An arginine projects from a helix of the target, a bacterial RidA family protein, at a site otherwise rich in acidic side chains. With a neighboring leucine, its long stem offers a small nonpolar surface, beyond which lies a string of aspartates. The binder is a 92-residue minibinder that meets this site with two helices.

Target sequence: MSDIKRWQGQAKGRNRAVEHEGIVYTVATAGAPDRAIQEQTRLALQAIDDNLADAGSDKTRLLSVQIFLEDMDQKSAMDEVWCDWVGEDWQGWPQRACVGAKLAPNTLVEIVVTAAKN

Starting binder sequence: DNSGLTPAELLAKAIDNYEFWQEIMLPKIPDLRAEIAAKKAALKDPGLSPEARAETKEEIKAAKRKIEISKRNLKEAEKKFIKKATKYLALL

Predicted structure:
């Protein structure tokens, strides 16, 4: 039985990252509900960066991404930040979905990520 | 590019974005360096279990990666700011 590695976050009942058999699973929101969509996206991606680093991965190792938006009219503003973050090398891009969903109050974006370990 | 903003407004937006990145990223590097120093000091405790020692070493590796990421993100933010500022200044 392979070990499951876990990185505890601040929230009760869930970890900020999990790794099993070379696959890292993580998720983030901004933690800054007073910020607009671009800033919330930047902060969520920064938390993803930190969680991937803790788990021995990075954003060049992305596999799958799901982005939940409170307001789909904000998708292009979110995507401006996403495209800047993920970079221009298509070989590093994940497969991705972006869908509308009701999120916690004042949370505009939530980003779910799987990545390969280094 | 084309939210209906003037070149001056786009320049101001680019400045605000770069300043936001600086505010977030600049404090992280010295904080991470302090974390590494504290964990290296903890490795000197002869009472540390092999498991705790291995965990501390992994935490040091992760902190070093976060410093690398932070430096790279700052460099990328600067590069993108210069590109946008050059573009929008030319349109004023």

All structures and binding outcomes described here come from a predictive model, and none has been measured.

In the starting design, binder helix 1 covers the region around that arginine, target R42. Binder N17 hydrogen bonds to it, W21 rests against it, and F20 lies across target R35, E39, R42 and L43. Farther along, binder I24 meets target L43, M25 meets Q46, and K28 forms a salt bridge with D50. From helix 2, binder R65 and I69 touch target A53 and D49, while K66 and K80 pair with target D54 and D84. This design is the first running best. Each variant is built on the running best and compared with it, and mutations always refer to the binder.

The first variant, N73Q in helix 2, leaves predicted binding essentially unchanged. The asparagine only grazes target D49 and K59, whereas glutamine, one methylene longer, hydrogen bonds to D49. Binder E23 also gains a salt bridge with target R35. Exposed polar groups give up bonds to water when they pair, which may be why these additions bring no clear gain. The starting design stays.

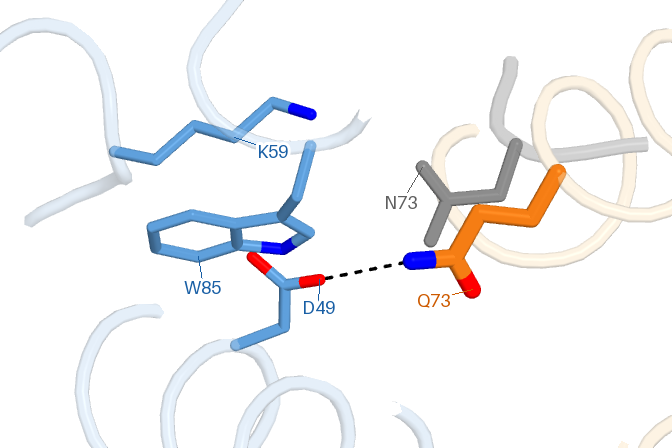
N73Q with target D49, K59 and W85, showing the old side chain in gray, the new one in orange and target residues in blue. Here and below, any dashes link polar atoms that lie close in one sampled model; the description keeps to bonds found in a majority of the models.

With K28T, in helix 1, predicted binding is reduced. Lysine reaches target D50 with a complementary charge, while threonine is short and neutral. The model cannot place this variant with confidence, so loss of the salt bridge is a likely but unconfirmed cause. K28 is retained.

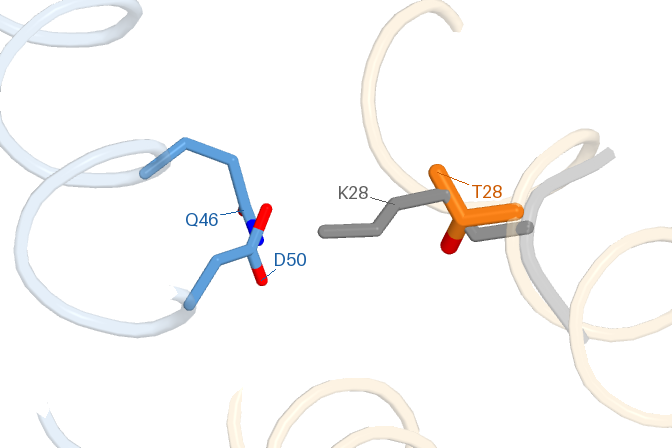
K28T with target Q46 and D50.

The helix 1 pair N17K/F20W is computed to be unfavorable. Binder position 17 trades its hydrogen bond to target R42 for a contact that brings two positive charges together. The tryptophan keeps phenylalanine's contacts with target E39, R42 and L43 and adds a hydrogen bond to E39, but no longer touches R35. Either charge repulsion or the larger ring could be responsible, and neither mutation is kept.

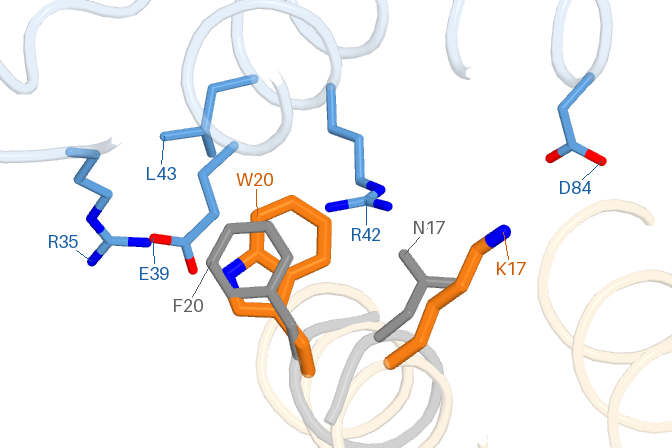
N17K/F20W with target R35, E39, R42, L43 and D84.

M25A/K28A, also in helix 1, gives a poorer predicted binder. The alanines replace methionine's contact with target Q46 and lysine's salt bridge to D50 with no lasting contact of their own. Elsewhere, binder W21 leaves target R42, although binder K13, I24 and K66 pick up target E80, Q46 and A53, respectively. The result agrees with K28T in suggesting that the lysine matters, but it does not isolate the role of M25. Both original residues remain.

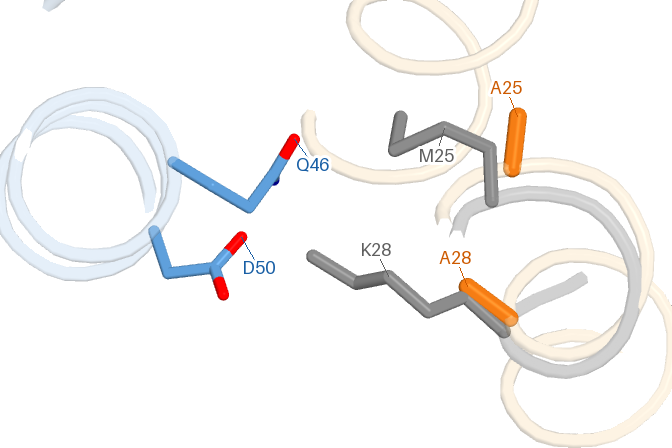
M25A/K28A with target Q46 and D50.

Position 73 changes again in N73K, and predicted binding is improved. Where asparagine scarcely reaches target D49 and K59, lysine forms a salt bridge with target D84. The bridge from binder E23 to target R35 appears too, but it also appeared with glutamine, to no benefit. A long, positive side chain between the target's aspartates is therefore the likelier explanation. This variant becomes the running best.

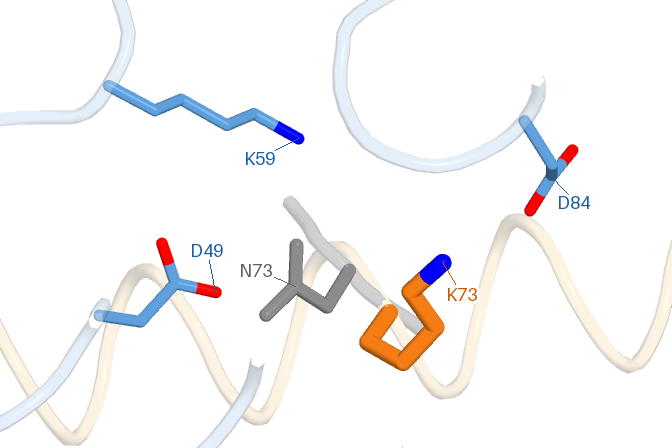
N73K with target D49, K59 and D84.

R65K, in helix 2, is strongly disfavored by the calculation. In the running best, the arginine hydrogen bonds to the backbone of target A53; lysine merely lies against that residue. Binder K73 gains a bridge to target D49. Lysine preserves the charge but lacks arginine's broad array of hydrogen bond donors, and in this setting the lost backbone bond may be costly. The mutation is set aside.

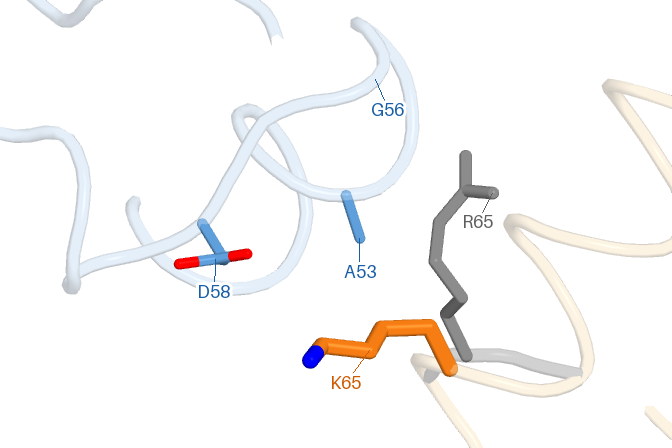
R65K with target A53, G56 and D58.

By the model, a binder carrying R72E in helix 2 is more likely to bind. Neither the arginine nor the glutamate makes a persistent contact with the target, and the only addition is that binder K66 settles against target A53. The contacts do not really explain the gain, though the charge reversal might act within the lysine-rich binder itself. The running best now carries R72E/N73K.

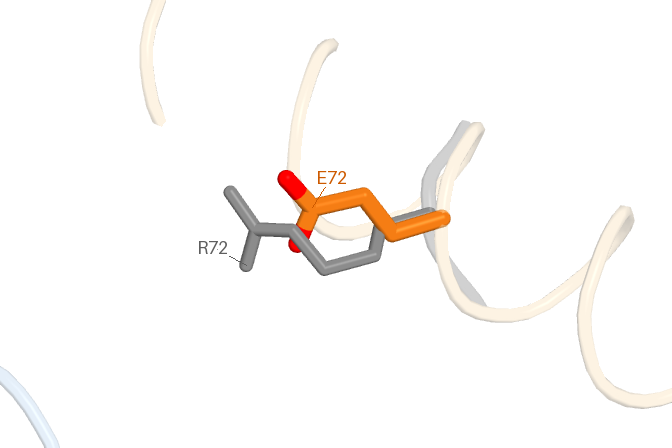
R72E, with no target residue near enough to be drawn.

A62K, earlier in helix 2, sharply reduces predicted binding. The alanine lightly brushes target A53 and D54, and the lysine variant yields no reliable model of the complex. A positive charge might seem suited to D54, but there may be too little room for so long a side chain. Alanine stays.

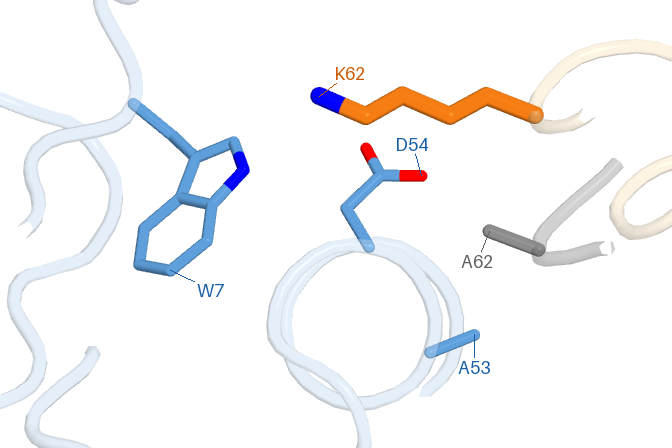
A62K with target W7, A53 and D54.

In helix 1, F20Y makes a much poorer predicted binder. Tyrosine still touches target R35 and E39 but loses phenylalanine's contacts with R42 and L43. Binder W21 parts from target Q46 and binder E23 from R35, while binder K73 switches from D84 to D49 and I69 gains contact with D49. The added hydroxyl needs space and a polar partner, and it may displace the ring from the site's small nonpolar patch. F20 is kept.

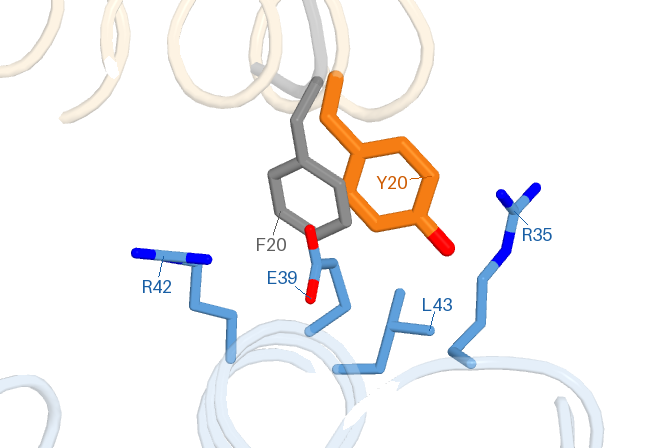
F20Y with target R35, E39, R42 and L43.

The charge reversal E23K, on the same helix, is computed to be unfavorable. Glutamate pairs with target R35, whereas lysine finds no stable partner. This end of the site presents arginines, so a positive residue is plausibly out of place here, however acidic the remainder is. The running best is unchanged.

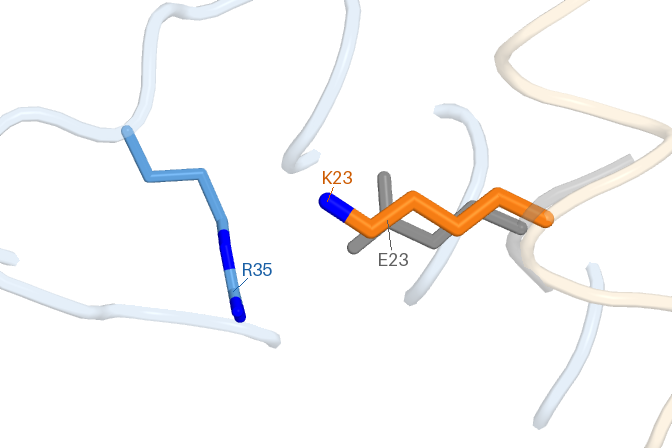
E23K with target R35.

A62G leaves the binder less likely to bind, according to the model. Of alanine's faint contacts with target A53 and D54, glycine keeps only the latter. Binder R65 now rests on A53, K66 shifts its packing from A53 to D54, and K73 loses its bridge to target D84. Glycine cannot crowd the target, but it tends to destabilize helices, which may unsettle the neighboring side chains. It is not adopted.

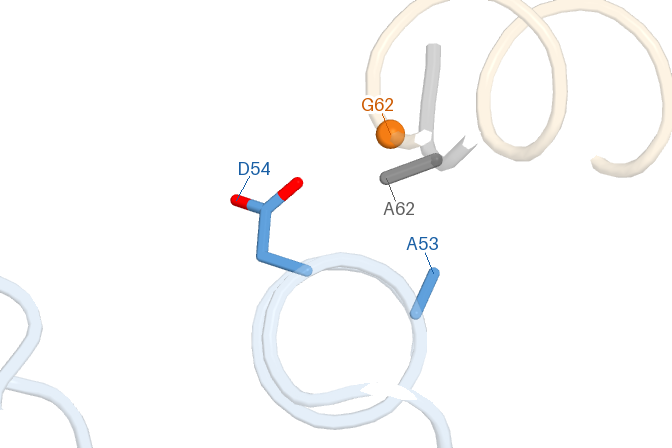
A62G with target A53 and D54.

For W21D/E76K, with one mutation in each helix, predicted binding is reduced. Tryptophan's contacts with target R42 and Q46 give way to a salt bridge from aspartate to R42. At binder position 76, a glutamate uncomfortably near target D84 becomes a lysine that bonds to both its side chain and its backbone, while binder K73 moves from D84 to D49. Both new charges find partners, yet these may not repay the loss of a broad aromatic surface. The two effects cannot be separated, and the pair is dropped.

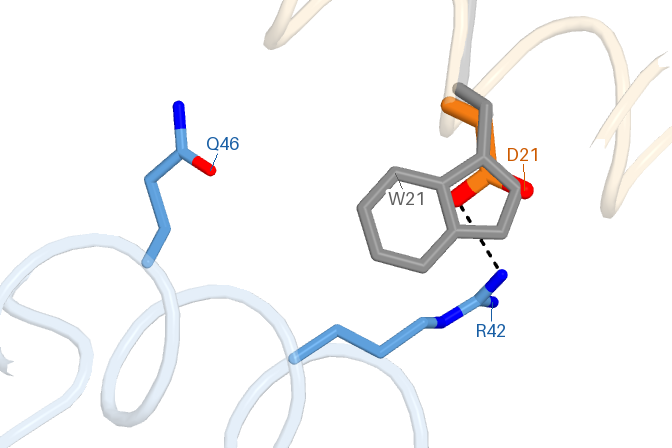
The W21D mutation of this variant, with target R42 and Q46.

The calculation strongly disfavors A62N. Asparagine turns alanine's light touch into closer contact with target D54, including a hydrogen bond to its backbone. However, binder W21 loses target Q46, and binder K73 exchanges D84 for D49. Taken with lysine and glycine, this suggests that position 62 needs a residue both small and comfortable in a helix. Alanine, which meets both conditions, remains.

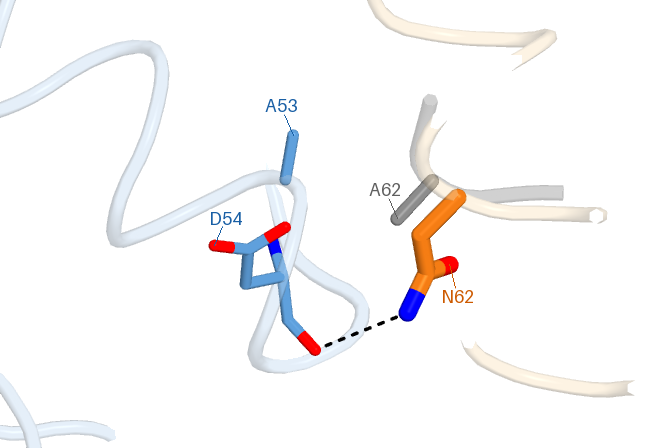
A62N with target A53 and D54.

R65K/E76D, both in helix 2, gives a better predicted binder. In the current running best, R65 makes only glancing contact with target A53; lysine lies against A53 and D58 and forms a salt bridge with D58. The shorter acid at binder position 76 remains near the like charge of target D84, and binder I69 gains contact with target D49.

The new bridge is an attractive explanation, but R65K alone was strongly disfavored. Here it is accompanied by R72E and E76D, and the arginine it replaces no longer has a backbone hydrogen bond to lose. Its value appears to depend on context, so neither mutation can take sole credit. Both enter the running best.

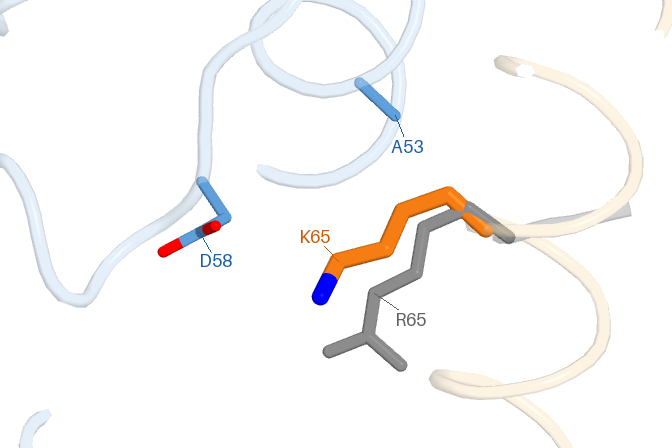
The R65K mutation of this variant, with target A53 and D58.

N2D, in the loop at the binder's N terminus, makes no appreciable difference to predicted binding. Neither residue holds a contact with the target, so the extra charge probably faces solvent. Binder W21 loses its contact with target Q46 without evident cost. The running best stands.

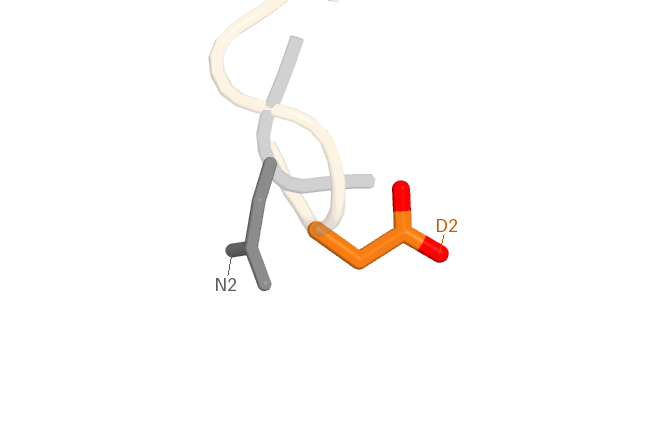
N2D, with no target residue near enough to be drawn.

With K65R/K66R in helix 2, predicted binding is greatly reduced. The lysines bridge to target D58 and D54, respectively, and between them lie against D50, A53 and D58. The arginine variant gives no trustworthy arrangement to compare. Since the charges are preserved, the bulkier side chains may fit poorly together, although arginine at 65 served in earlier designs and K66R is not tested alone. The lysines are retained.

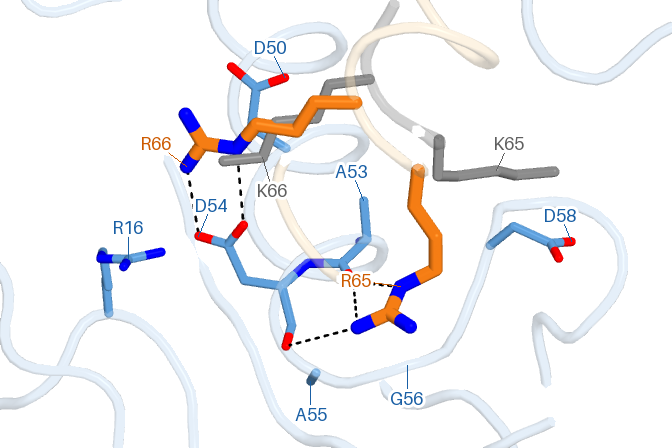
K65R/K66R with target R16, D50, A53, D54, A55, G56 and D58.

The best design overall is thus R65K/R72E/N73K/E76D, with all four mutations in helix 2. It is a far better predicted binder than the starting design, and its interface is modelled with confidence.

Final binder sequence: DNSGLTPAELLAKAIDNYEFWQEIMLPKIPDLRAEIAAKKAALKDPGLSPEARAETKEEIKAAKKKIEISKEKLKDAEKKFIKKATKYLALL

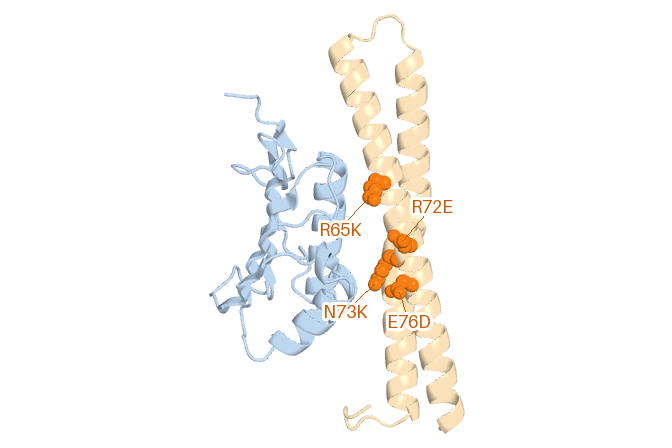
The final complex, with the target in pale blue, the binder in pale orange and side chains that differ from the start as orange spheres.

Against this target, the predictions favor a compact nonpolar cluster beside a spread of lysines. On binder helix 1, F20 covers target E39, R42 and L43, supported by W21, I24 and M25 over R42, L43 and Q46. Phenylalanine is preferred to tyrosine at 20, and variants that shrink W21 or M25 also fare worse, though each carries a second mutation. Positive charge is best kept away from the target's arginines, especially at binder position 23, where glutamate is favored.

The acidic stretch suits long, positive side chains: binder K28 for target D50, K66 for D54, K73 and K80 for D84, and K65 for D58, the last favored only alongside E72 and D76. Binder I69 rests on target D49, and position 62 is best left as alanine. The calculations caution against shortening K28 and against treating lysine and arginine as interchangeable. They also give no automatic reward for an added hydrogen bond or salt bridge, particularly when existing packing is lost.